# Reading a minibinder interface, mutation by mutation

We start with a 93-residue helical minibinder that lays its first and third helices, a loop and parts of its other helices against a mostly helical surface. That surface belongs to our target, type I restriction endonuclease subunit R from Lactobacillales, possibly just one domain of it.

The target: MKDTDNFYEMEENFLKISKEIEAMSDSLENFEKYLPNIKLFLHYYGSETWFKHLKMKEQGLFEDARTTAVLGEDYSYDLVIDIMDLANKLKSVGDELTEK

The starting binder: QSRAEERRQMRRHITRFVRENKDEVLAVIREKAAVAEYAREKYEELIRVIEAGEFDSEDPDNAPGVTDGEKYLALYVFLQNEELWEKFVASVN

This is the structural model for those sequences.
Amino acid sequence: MKDTDNFYEMEENFLKISKEIEAMSDSLENFEKYLPNIKLFLHYYGSETWFKHLKMKEQGLFEDARTTAVLGEDYSYDLVIDIMDLANKLKSVGDELTEK
Amino acid sequence: QSRAEERRQMRRHITRFVRENKDEVLAVIREKAAVAEYAREKYEELIRVIEAGEFDSEDPDNAPGVTDGEKYLALYVFLQNEELWEKFVASVN
Repeated sequence: MKDTDNFYEMEENFLKISKEIEAMSDSLENFEKYLPNIKLFLHYYGSETWFKHLKMKEQGLFEDARTTAVLGEDYSYDLVIDIMDLANKLKSVGDELTEK
Repeated sequence: QSRAEERRQMRRHITRFVRENKDEVLAVIREKAAVAEYAREKYEELIRVIEAGEFDSEDPDNAPGVTDGEKYLALYVFLQNEELWEKFVASVN
């Protein structure tokens, strides 16, 4: 009957959104553990200490490190951009969810 | 949308923000340069580039006197100053 078809659509939608909400919540909980690390990076990039380490690398230090990506201007810039983009997406999605 | 396009748009926003907030940005950079040791030379060069009008292009994509590195340093200056950062984020959104 037509009156019952809407129920099955609503039930399927409920199950689908429940799964997506749980997955997102789990991912956000794990990501939140990294917030101190992200803030540490944002304070380090372009600081006096960052420039000091860059000069030390030019003098031949840190050759024992696997990588020195954090001293790369482009790599660090890209990460700042990725952080900002993620923050904007989270804010945008959060705002939409709280709209009537 | 591509990462390359996102990075290009951010560089446009940085260039425009420096142009539109020139005096405030310069004041903050001058404060940082005054106490800097390792970064001083980079701040002084950025000051010279801004004072020369290299960020003042009407088309931020066509500012040939500004390196990507100078745009990155400007972004870092915004990151370290709460008032500038709030204004910059608002200008992007």

The binder's first helix runs past the target's acidic D78, D82 and D85 and nonpolar I81 and M84. Its third helix stretches from target Y77 to Y45, and its loop meets target E48 and F51.

All structures here are models, so take every effect on binding as a prediction. We compare each design with the best so far, called the reference. Mutations are always in the binder.

## 1. K71I

K71, on the third helix, has no steady partner on the target. With isoleucine here, the design comes out far ahead in the prediction and becomes the reference.

I71 rests against target Y77, as binder M10 now does, and binder R3 gains a salt bridge to target D78. A nonpolar side chain probably covers the aromatic ring better than a flexible, charged one.

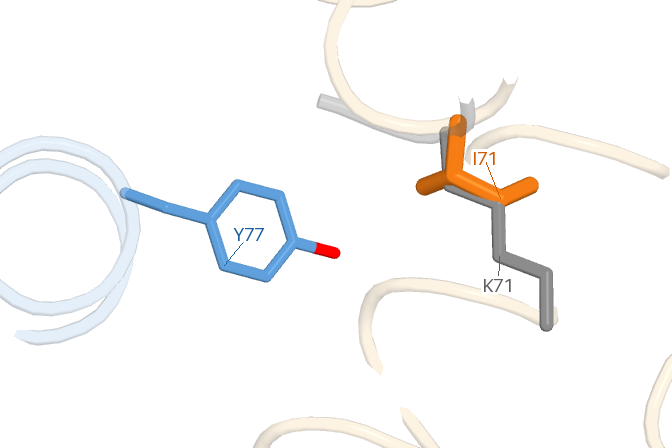
K71I beside target Y77, with the old side chain gray, the new one orange and target residues blue. Only one of the repeated predictions is pictured each time, with dashes for its possible hydrogen bonds; a bond that most other predictions lack is treated as absent in the text.

## 2. E6K

On the first helix, E6 sits near the like charges of target D82 and D85. Switching to lysine is computed to be favorable, and we carry it forward.

K6 forms salt bridges with both aspartates and leans on target I81. Repulsion has presumably become attraction.

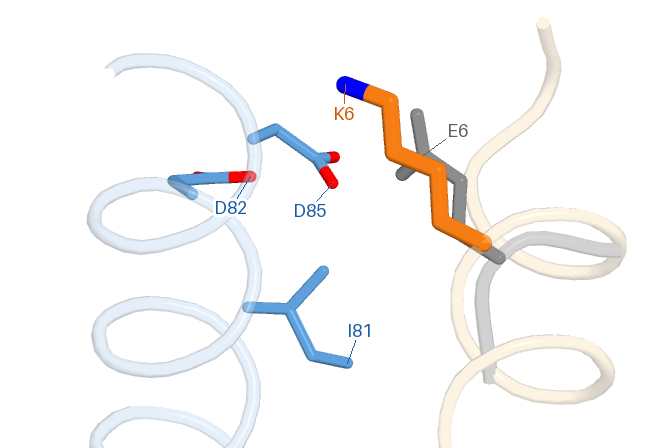
E6K with target I81, D82 and D85.

## 3. L79F

Next, phenylalanine replaces L79, which nestles against target L42 and Y45 from the third helix. Predicted affinity is much lower, so leucine stays.

F79 keeps only the L42 contact, and binder Q80 loses its contact with target G46. The rigid ring may fit this spot poorly.

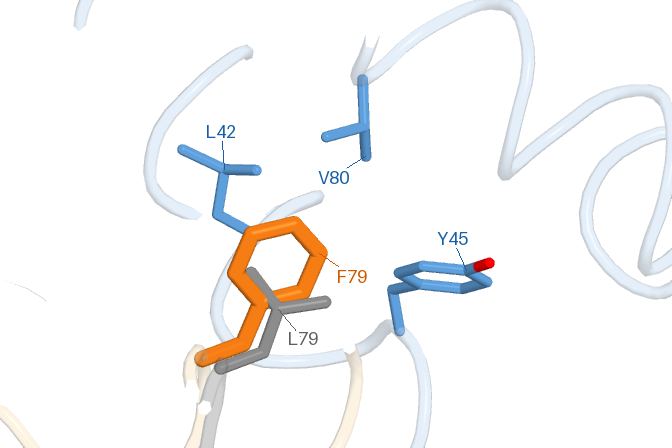
L79F with target L42, Y45 and V80.

## 4. A39L

In the loop, A39 touches target F51 and hydrogen-bonds through its backbone to target E48. Leucine here ranks about the same, and the reference stands.

L39 keeps both interactions and adds packing against E48, perhaps too exposed to be worth much.

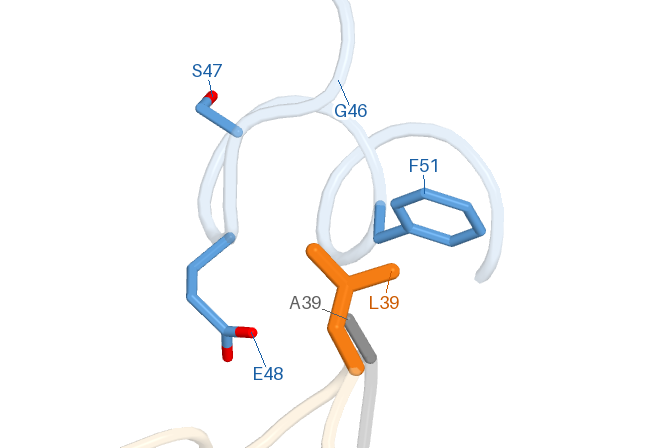
A39L with target G46, S47, E48 and F51.

## 5. E37Y

Loop residue E37 also makes a backbone hydrogen bond to target E48. With tyrosine, the prediction hardly moves, and we keep the reference.

Y37 makes the same bond, which likely depends little on the side chain.

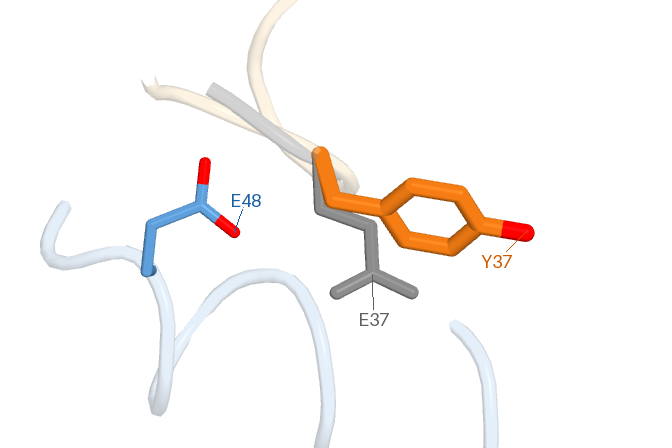
E37Y beside target E48.

## 6. E37R and Y76Q

Now E37, with that backbone bond, becomes arginine, while Y76 on the third helix, lying against target Y45, G46, W50 and F51, becomes glutamine. Predicted affinity is higher, and both mutations enter the reference.

R37 keeps the bond to target E48, though binder Y38 and A39 lose theirs. Q76 touches target Y45 and G46 and hydrogen-bonds to Y45. Positive charge near E48 might help, as might less bulk at binder position 76, but this comparison cannot divide the credit.

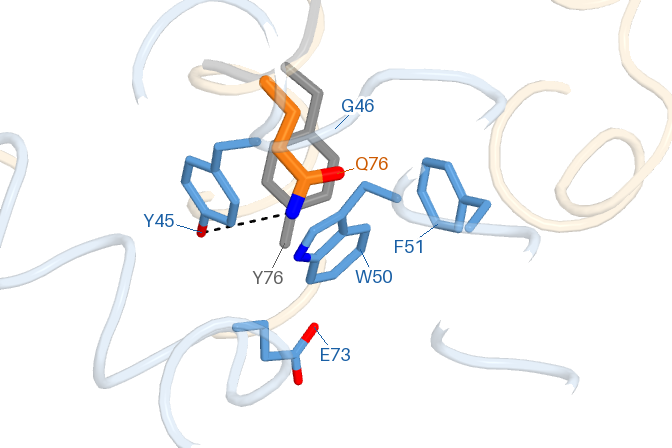
Y76Q with target Y45, G46, W50, F51 and E73.

## 7. Y43L

Y43, on the second helix, only grazes target G46, E48 and F51. Leucine comes out level in the prediction and is not kept.

L43 has no lasting target contact, while binder Y38 regains its backbone bond to target E48. Position 43 seems peripheral.

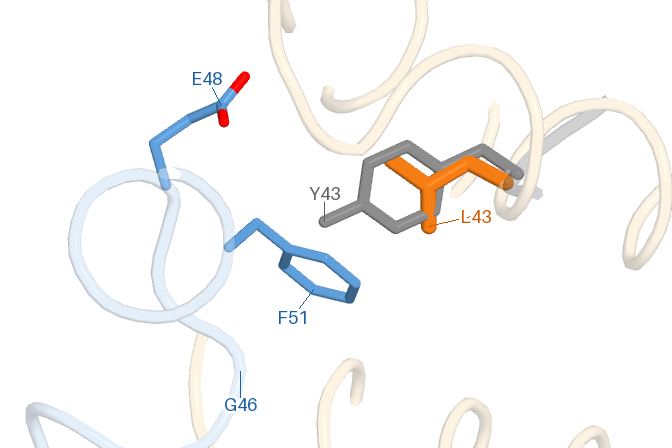
Y43L with target G46, E48 and F51.

## 8. R3Y

Back on the first helix, R3 forms salt bridges with target D78 and D82. What does tyrosine do here? It ranks about the same, so arginine remains.

Y3 lies against both aspartates and hydrogen-bonds to the backbone of D78, while binder K6 loses its bridge to target D82. The new contacts may offset the lost charge pairs.

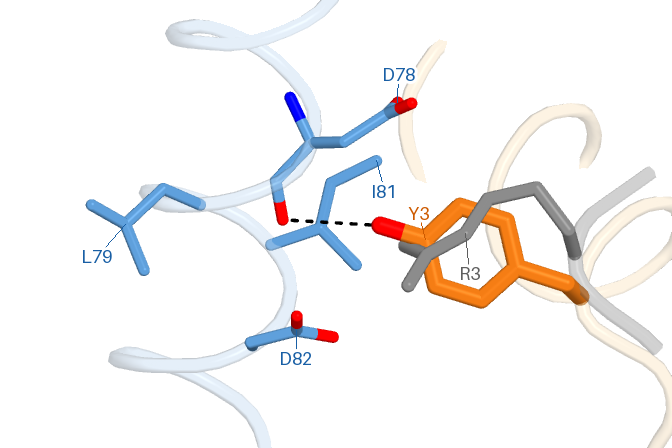
R3Y with target D78, L79, I81 and D82.

## 9. L79K

We return to binder L79, against target L42 and Y45, this time with lysine. The design falls far behind in the prediction and is dropped.

The model cannot place this binder reliably, so we have no contacts to read. Burying a charge against nonpolar neighbors is a plausible cost.

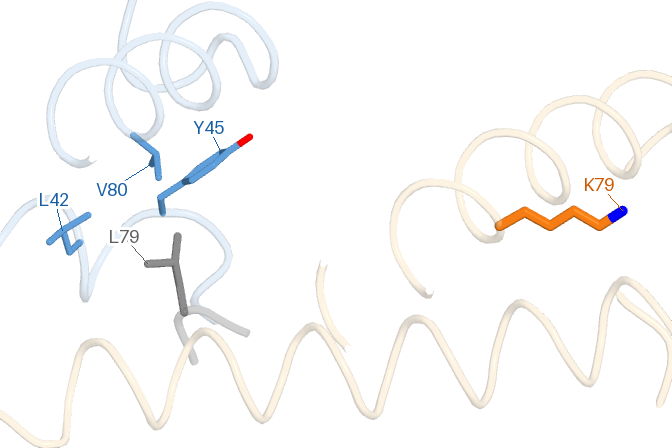
L79K laid onto the earlier design's pose, with target L42, Y45 and V80.

## 10. A36V

Loop residue A36, which just brushes target E48, becomes valine. Predicted affinity is essentially unchanged, and the reference holds.

V36 makes fuller contact with E48, but binder R37 loses its backbone bond there, possibly an even trade.

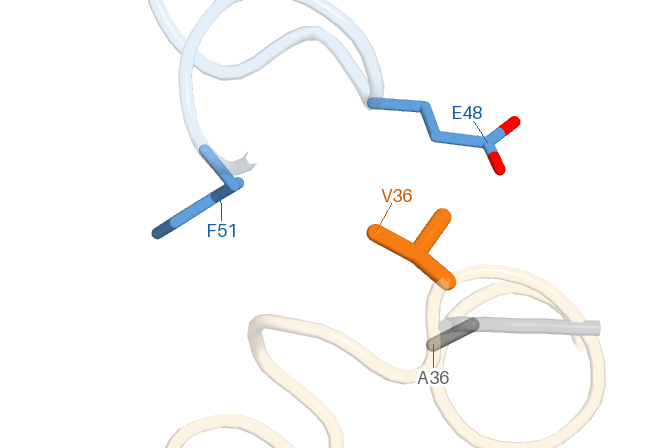
A36V with target E48 and F51.

## 11. Q76I

Q76 touches target Y45 and G46 and hydrogen-bonds to Y45. Isoleucine in its place is computed to be neutral, so glutamine stays.

I76 gives up the hydrogen bond but also reaches target W50 and F51. Apparently nonpolar contact can stand in for that bond.

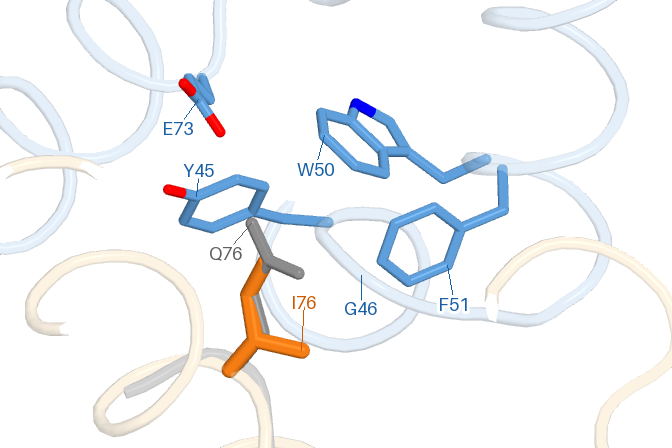
Q76I with target Y45, G46, W50, F51 and E73.

## 12. R3K

Here R3, bridging to target D78 and D82, becomes lysine. The design ranks alongside the reference, which we retain.

K3 scarcely reaches D78, and binder K6 loses its bridge to target D82. The contacts do not explain why these losses cost so little.

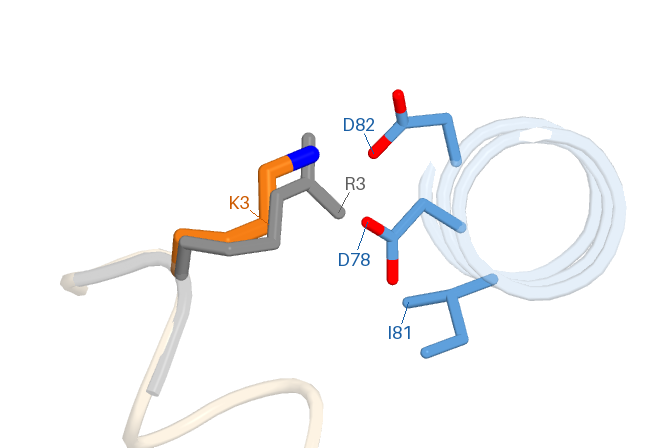
R3K with target D78, I81 and D82.

## 13. K42R

K42 leans on target F51 from the second helix. Arginine makes no appreciable difference to predicted affinity and is left aside.

R42 exchanges that contact for a salt bridge with target E73, perhaps of similar worth.

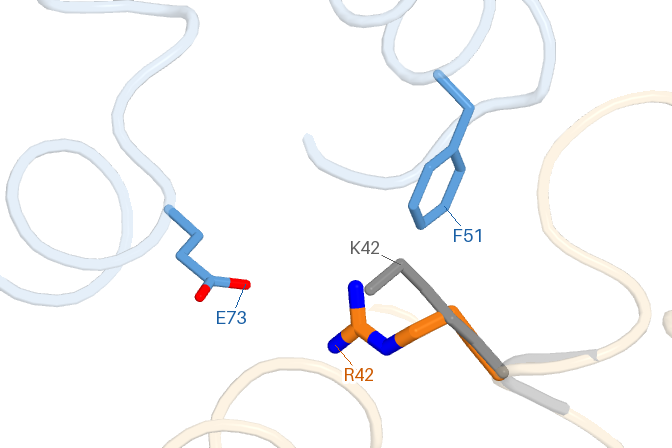
K42R with target F51 and E73.

## 14. Y72K and Q76M

On the third helix, lysine replaces Y72, which touches target E73, D74 and Y77, and methionine replaces Q76, beside target Y45 and G46. The pair comes out even in the prediction, and neither is carried forward.

K72 still meets target Y77 and forms a salt bridge with D74. M76 trades the hydrogen bond for contact with target W50 and F51. Each may be harmless, or their effects may cancel.

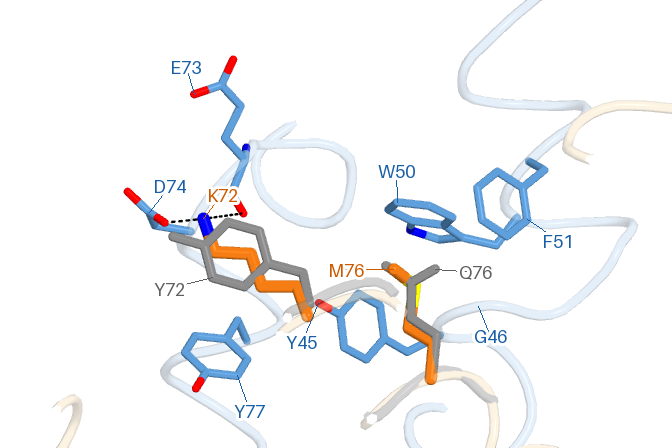
Q76M and Y72K with target Y45, G46, W50, F51, E73, D74 and Y77.

## 15. Y38K

In the loop, Y38 lies across target F51, K52 and K55. With lysine instead, the design ranks far worse, and tyrosine stays.

No dependable bound arrangement emerges. We can infer two likely problems: the ring's packing is gone, and a positive charge would face two target lysines.

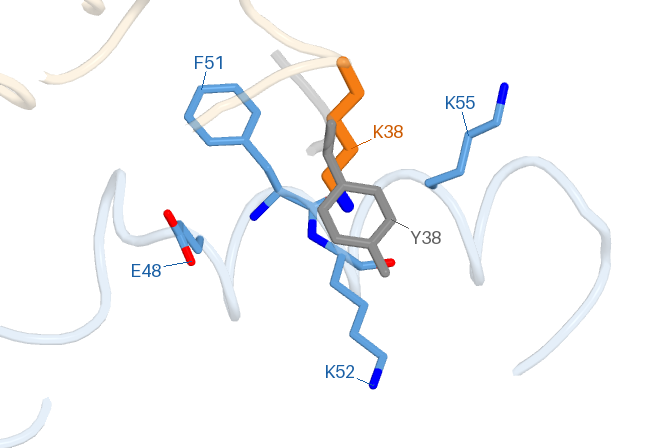
Y38K with target E48, F51, K52 and K55.

## 16. R3M and R37E

R3, paired with target D78 and D82, becomes methionine, while R37, backbone-bonded to target E48, returns to glutamate. Together they are computed to be neutral, leaving the reference in place.

M3 rests against target D78 and I81, and E37 preserves the backbone bond. This hints that Y76Q mattered more in design 6, although R3M could be masking a loss.

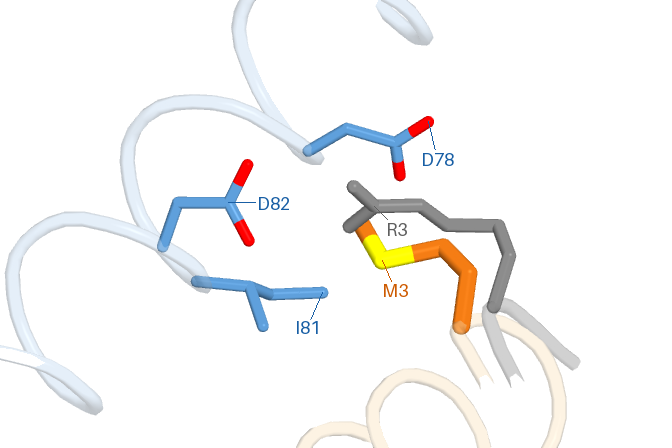
R3M with target D78, I81 and D82.

## 17. V92Y

V92 touches target M84 from the fourth helix. With tyrosine, predicted affinity is about the same, and we keep valine.

Y92 adds contact with target N88 and a hydrogen bond to target D85, but binder K6 loses its bridge to D85. The two side chains may compete for one partner.

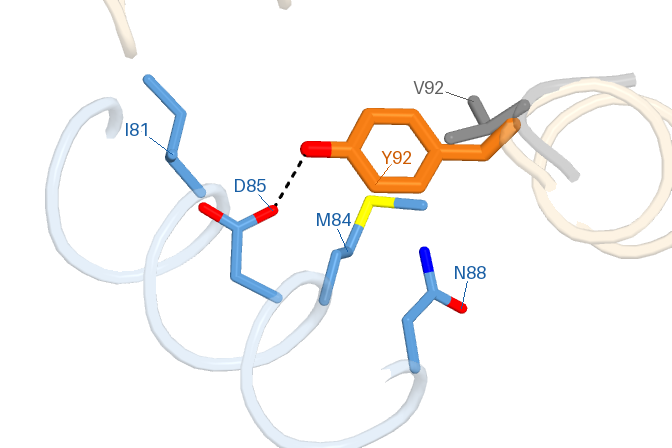
V92Y with target I81, M84, D85 and N88.

## What this target wants

The best overall is design 6, carrying E6K, E37R, K71I and Y76Q. It ranks far better than the start, and its interface is predicted with confidence.

Its sequence: QSRAEKRRQMRRHITRFVRENKDEVLAVIREKAAVARYAREKYEELIRVIEAGEFDSEDPDNAPGVTDGEIYLALQVFLQNEELWEKFVASVN

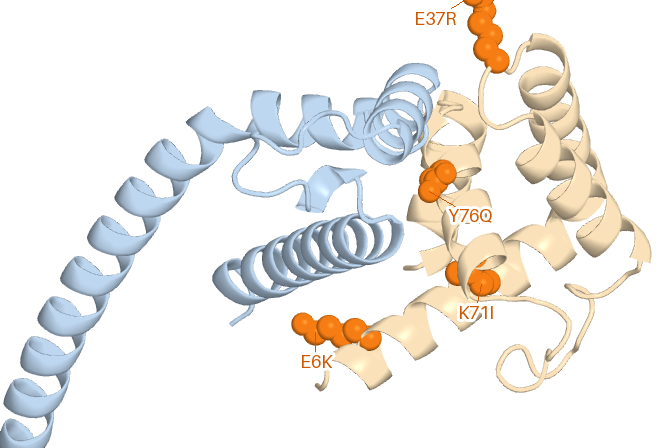
The final complex, with the target pale blue, the binder pale orange and side chains that differ from the start as orange spheres.

The predictions favor a nonpolar side chain such as isoleucine at binder position 71, against target Y77, and a positive charge at position 6, by target D82 and D85. They also favor keeping leucine at 79, against target L42 and Y45, and tyrosine at 38, across target F51, K52 and K55.

Binder position 76 accepts glutamine or isoleucine and may prefer something smaller than tyrosine. Positions 3, 36, 37, 39, 42, 43 and 92 tolerate the substitutions tried, and extra contacts there bring no clear predicted gain. Binder M10, W85 and F88 gather around target M84, but their importance is untested.

In the binder, the predictions argue against a negative charge at 6, lysine at 38, 71 or 79, and a bulky ring at 79.